# Reviewing a minibinder against Holliday junction resolvase

A tryptophan on a helix of the target, Holliday junction resolvase from Eubacteriales, is the landmark of this site: both a strand and a helix of the 64-residue starting minibinder rest against it. All structures and binding effects here are computed, and none is measured.

Target sequence: MGAKSQRKGRSGELELARLLQGYGYDVQPGRAQSYGEVPDLSGLPGVHIECKRNERLNVPEAMAQAVRDAERFQDGAPTVFHRRNRSGWLVTQRLEDWMEISQNLTHKKGELNHERKDYSDHPRPL

Starting binder: SLDENLYIVFPIPKPGEDPEEEIISAGAYLYDEDGDFEYATLDELREMAKTNPLIAKFLDFLEN

That tryptophan, target W98, meets binder I8, F10, F58 and F61. The binder's first strand pairs with the backbone of target V91, Q93 and L95, and binder I12 sits in a neighbouring hydrophobic pocket. Each step makes replacements in the best design so far, and replaced residues always belong to the binder.

## Step 1: L2->I/D3->P

L2 and D3 lie in the N-terminal loop, without lasting target contact. Predicted binding is essentially unchanged, so the starting design stays. The binder shifts, but neither new side chain engages the target.

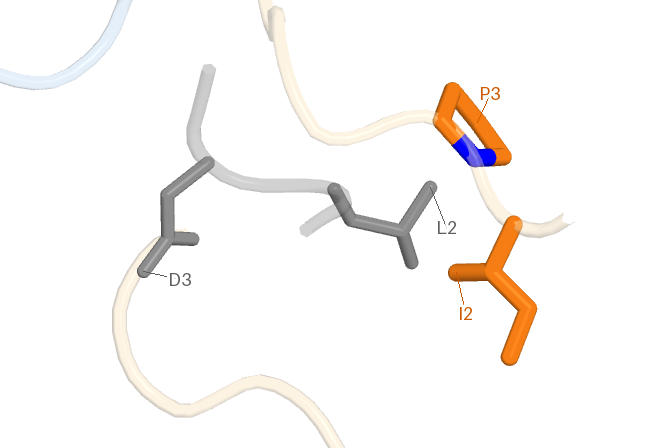
L2->I/D3->P, with the old binder laid onto the new pose, old side chains gray and new ones orange; target residues, elsewhere blue, are too distant to draw. These views use one predicted model apiece and draw its polar contacts as dashes; the text follows the consensus of the predictions, so the two can differ.

## Step 2: P19->V/F37->N

Loop residue P19 grazes target Y119, and F37, on the third strand, rests against target V59. The variant is predicted to bind about equally well and is set aside. V19 has no stable contact and N37 only brushes V59, while binder L6 gains packing against target L95. The ring at 37 seems dispensable in this pose.

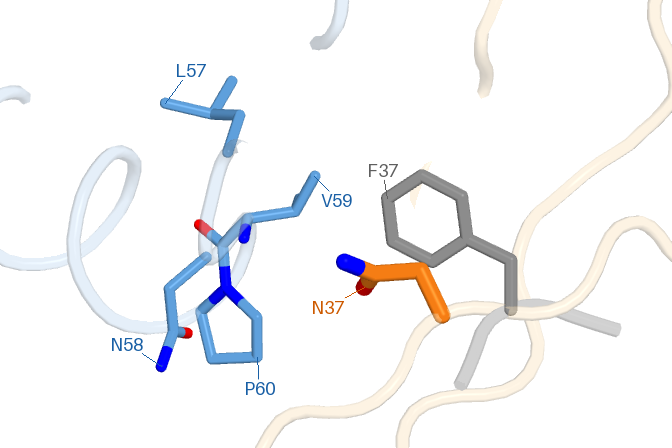
F37->N beside target L57, N58, V59 and P60.

## Step 3: P13->N/K57->W

The loop backbone at P13 hydrogen-bonds to target Y23, and K57, on the second helix, skims target M99 and Q103. Predicted affinity stays level, and neither replacement is kept. N13 retains the bond, plausibly because it needs only backbone. In a shifted pose, W57 lies more fully against M99 and Q103, without net benefit.

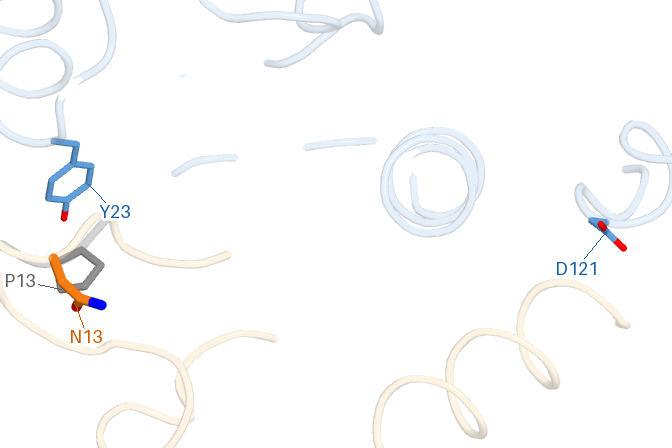
P13->N with target Y23 and D121.

## Step 4: L54->I/E63->D

On the second helix, L54 contacts target L95, E96 and M99, while E63 has no regular partner. Predicted binding is about the same, leaving the start in place. I54 only just reaches those residues, suggesting that close packing here matters little in this pose. D63 remains free.

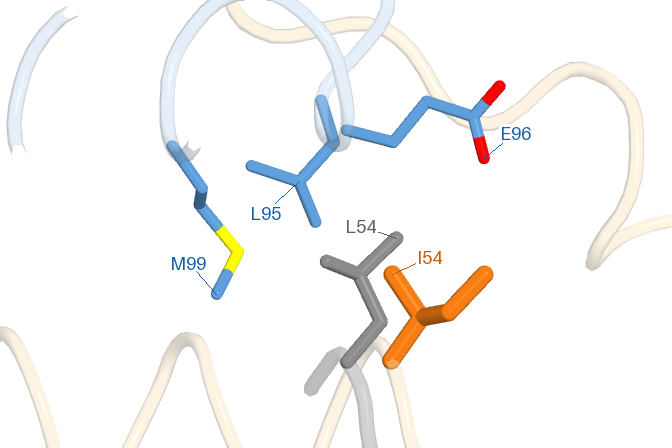
L54->I facing target L95, E96 and M99.

## Step 5: D3->P/I23->L/T51->E

Loop residues D3 and I23, and T51 on the first helix, are all off the interface. There is no clear change in predicted affinity, and the set is dropped. The new residues also stay off the target, which may explain the tolerance.

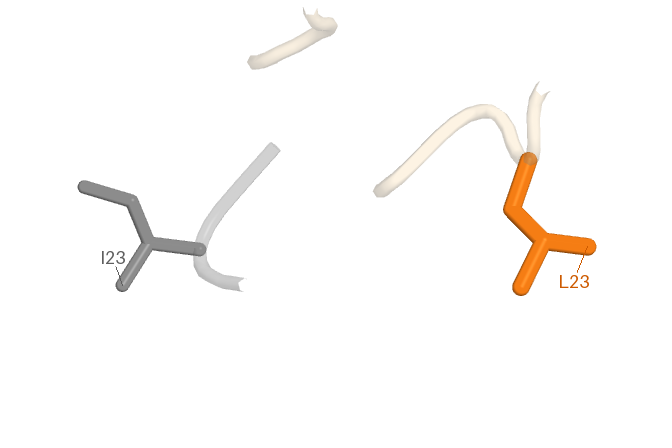
I23->L, with the old binder laid onto the new pose and no target residue near enough to draw.

## Step 6: I12->M/P15->D

I12, just past the first strand, nestles among target L19, Y23, F81, W89 and V91, and P15 leans on Y23. The pair leaves predicted binding much as it was and is not retained. As the pose shifts, M12 keeps the backbone bond to W89 and also reaches target L16 and L20, whereas D15 merely grazes L19 and Y23. A fuller pocket may offset poorer packing at its rim, or both effects may be small.

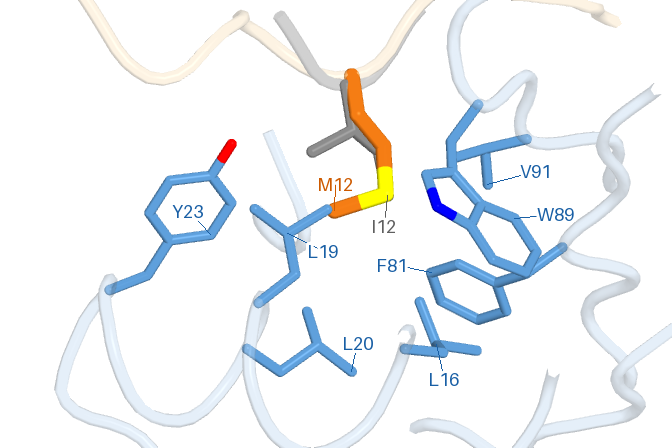
I12->M among target L16, L19, L20, Y23, F81, W89 and V91.

## Step 7: P15->M/I23->W/N64->T

Of these loop residues, P15 contacts target Y23, I23 has no partner, and N64 brushes target N113. Predicted affinity is similar, so the start remains the best design so far. The binder moves and W23 meets target W98, while M15 and T64 make no lasting contact. Gains and losses may cancel.

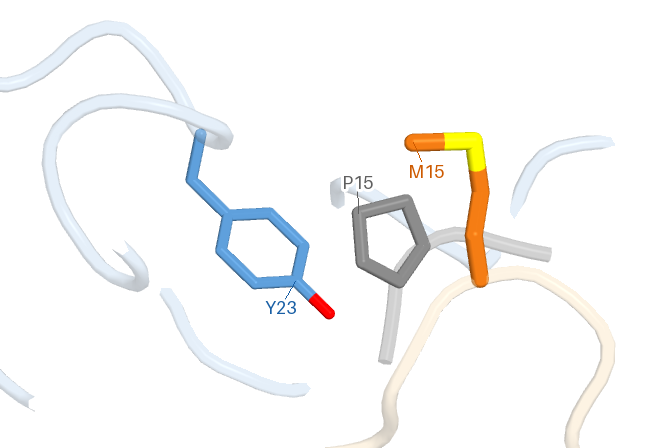
P15->M near target Y23.

## Step 8: L2->I/A40->V

Neither L2 nor A40, in the loop after the third strand, holds a target contact. Predicted binding is greatly improved, and this becomes the best design so far.

I2 and V40 do not engage the target either, but the pose changes. Binder Y31 now hydrogen-bonds to target H82 and T92, and binder Y7 reaches target V59. The binder gives up L6's backbone bond to target L95, along with packing of I8 on target Q93 and F37 on V59. In this pose, binder G35 and D36 engage target R84, and binder I24 and F37 lie against target L90.

The effect is probably indirect, perhaps through the binder's internal packing. L2->I also appears in the neutral first step, which hints at V40, but neither replacement is tested alone.

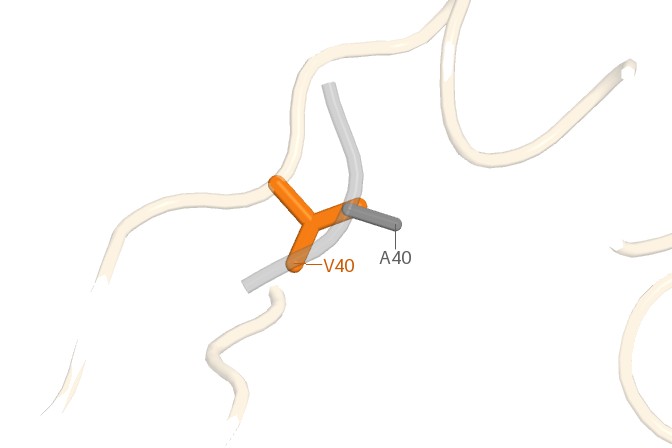
A40->V, with no target residue within drawing distance.

## Step 9: D3->P/I23->L

Both loop positions still lack target partners. Predicted affinity is much lower, and the step 8 design stands. P3 and L23 form no stable contacts, yet the binder shifts, losing Y31's bond to target H82 and the links to target R84. Both replacements are tolerated in step 5, so the newer pose may be more sensitive to indirect changes.

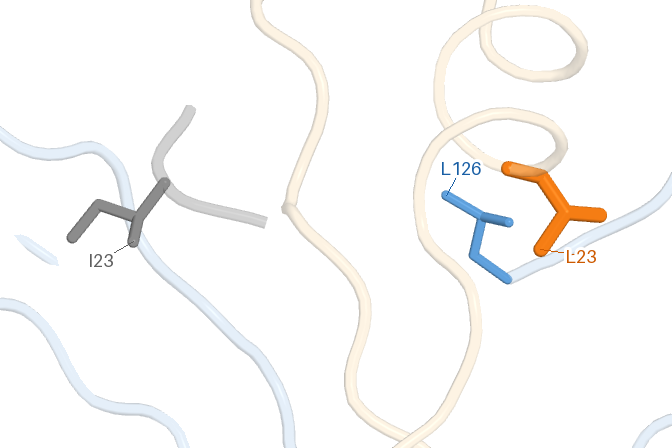
I23->L near target L126, with the old binder laid onto the new pose.

## Step 10: Y7->S/I23->Q/Y31->V

Y7, on the first strand, spans target V59, P60, M63, T92, Q93 and R94. Y31, on the second, contacts V59 and hydrogen-bonds to target H82 and T92, while I23 is free. This variant is predicted to bind far worse and is discarded. S7 makes only glancing contacts, V31 keeps just V59, Q23 stays free, and the shifted binder loses its links to target R84. Removing the rings and Y31's hydroxyl is the likely cost, though the replacements cannot be separated.

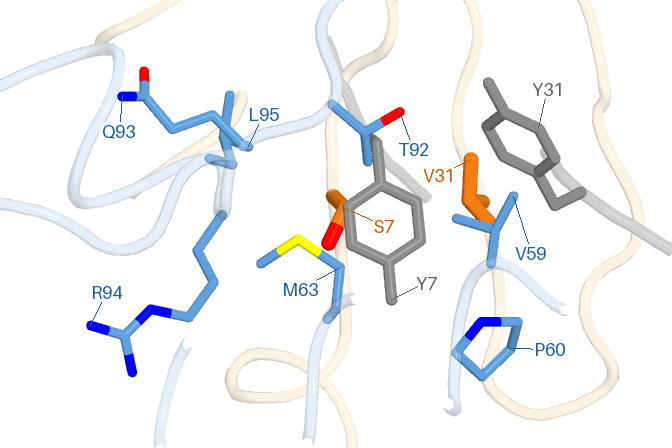
Y7->S/Y31->V with target V59, P60, M63 and T92 through L95.

## Step 11: L6->K/G27->P/F37->I

L6 rests on target L95 and F37 on target L90, while G27, in the second strand, is off the interface. Predicted binding is sharply reduced, and none is kept. K6 bonds to L95 through its backbone, I37 moves to target V59, and binder Y31 loses V59 and its bond to target H82. P27 has no target contact, but proline lacks a backbone NH and may distort the sheet.

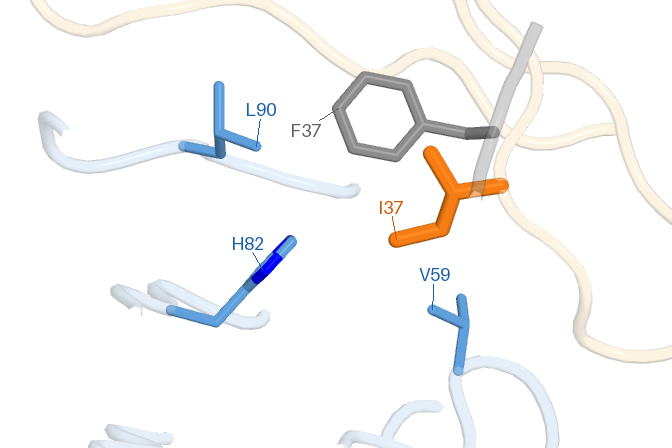
F37->I with target V59, H82 and L90.

## Step 12: I23->H/D36->W

I23 has no partner, whereas D36, on the third strand, forms a salt bridge with target R84. A large fall in predicted affinity rules the pair out. Neither new residue holds a contact, and the shifted pose also loses the bonds from binder G35 to R84 and Y31 to target T92. Tryptophan cannot offer the arginine a negative charge, which probably contributes.

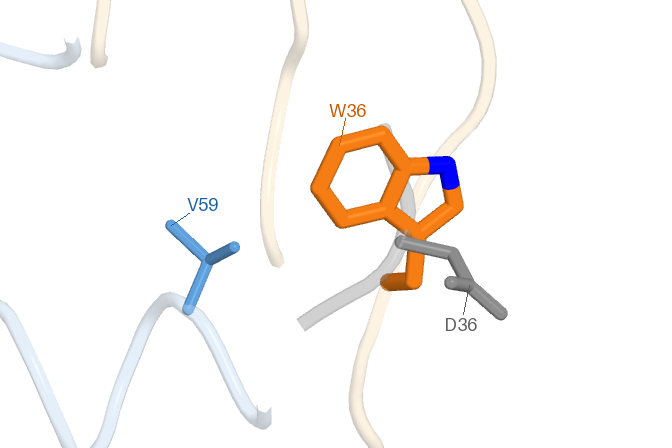
D36->W near target V59, with the old binder laid onto the new pose.

## Step 13: L54->F/K57->E

These helix residues now touch target L95 and M99, respectively. Predicted binding is far weaker, so step 8 remains the reference. The variant cannot be placed reliably, leaving no contacts to explain the result.

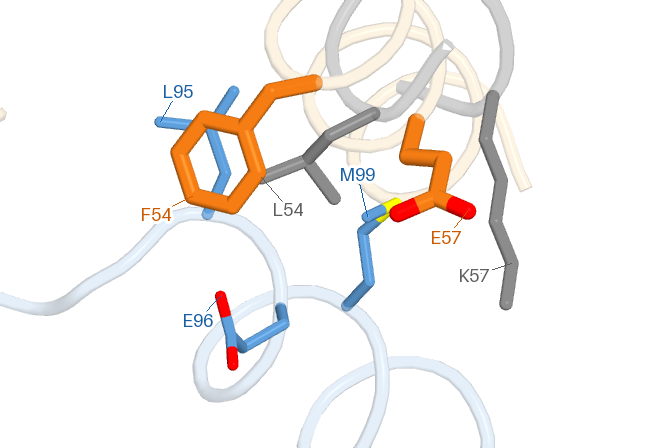
L54->F/K57->E laid onto the earlier design's pose, beside target L95, E96 and M99.

## Step 14: D36->Y/K57->W

D36 pairs with target R84, and K57 lies against target M99. The result is predicted to bind much worse and is not carried forward. Y36 finds no partner, W57 touches M99 and target P123, and binder I12 slips from target Y23 as the pose moves. W57 is tolerated in step 3, albeit in an earlier design, so suspicion again falls on losing the aspartate.

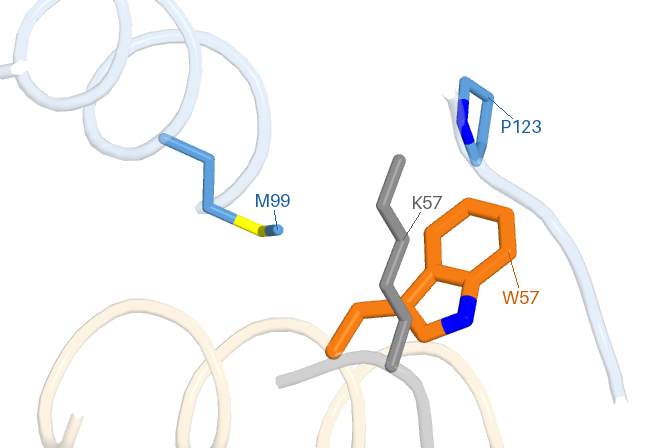
K57->W with target M99 and P123, the old binder laid onto the new pose.

## Step 15: Y7->E/I12->L/D34->L

Y7 covers the patch around target M63, I12 fills the hydrophobic pocket, and loop residue D34 forms a salt bridge with target R56. Predicted affinity drops steeply, and the set is rejected. No dependable pose emerges. Placing a charge on a largely nonpolar patch, reshaping the pocket residue and removing the salt bridge could each contribute.

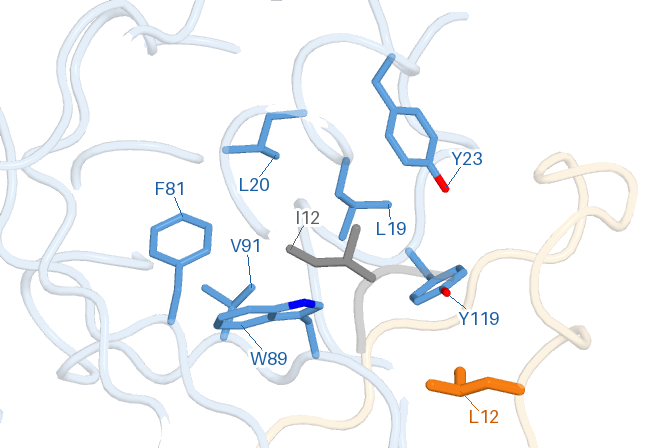
I12->L laid onto the earlier design's pose, among target L19, L20, Y23, F81, W89, V91 and Y119.

## Step 16: D3->P/T41->S/T51->E

D3 and T41 sit in loops and T51 in the first helix, all without lasting target contact. Predicted affinity is higher, making this the best design so far. The new residues stay off the interface, while binder D34 gains a backbone bond to target L57 and binder V9 loses packing on target T92. The bond may help, but the contacts do not reveal which replacement matters.

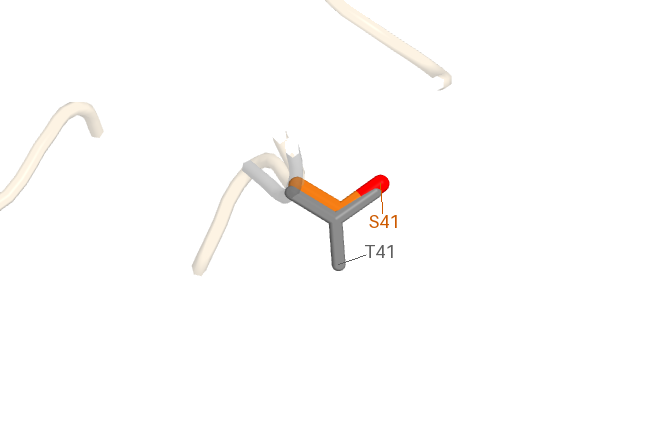
T41->S, with no target residue close enough to show.

## What the predictions favor

The overall best is the step 16 design, which carries L2->I/D3->P/A40->V/T41->S/T51->E and is predicted to bind far better than the start.

Final binder: SIPENLYIVFPIPKPGEDPEEEIISAGAYLYDEDGDFEYVSLDELREMAKENPLIAKFLDFLEN

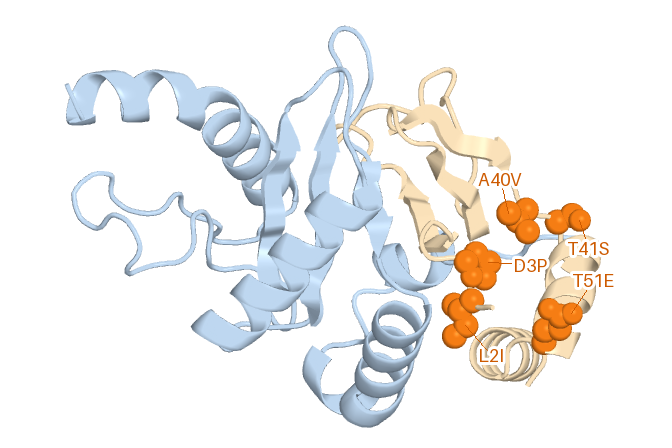
The final complex, with the target pale blue, the binder pale orange and side chains that differ from the start as orange spheres.

The predictions favor a binder strand whose backbone pairs with target Q93, V91 and W89, through binder I8, F10 and the adjoining I12. Position 12 suits a hydrophobic side chain, with isoleucine retained and methionine tolerated in the starting design. Nonpolar binder residues I8, L54, F58, F61 and L62 cover the target helix around L95, W98 and M99.

The favored pose also uses a broad aromatic side chain at binder 7, a tyrosine at 31 to hydrogen-bond with target H82 and T92, and an aspartate at 36 for target R84. The backbone at binder 34 and 35 meets target L57. These preferences are inferred from combined replacements.

The predictions argue against shrinking the tyrosines at 7 and 31, trading D36 for an aromatic, putting proline in the second strand, or combining F54 with E57. Extra bulk at the interface edge brings no net gain in these variants. Every retained replacement lies off the interface, yet changes there can also greatly reduce predicted binding, so they are best judged by whether the bonds to target H82, T92 and R84 survive.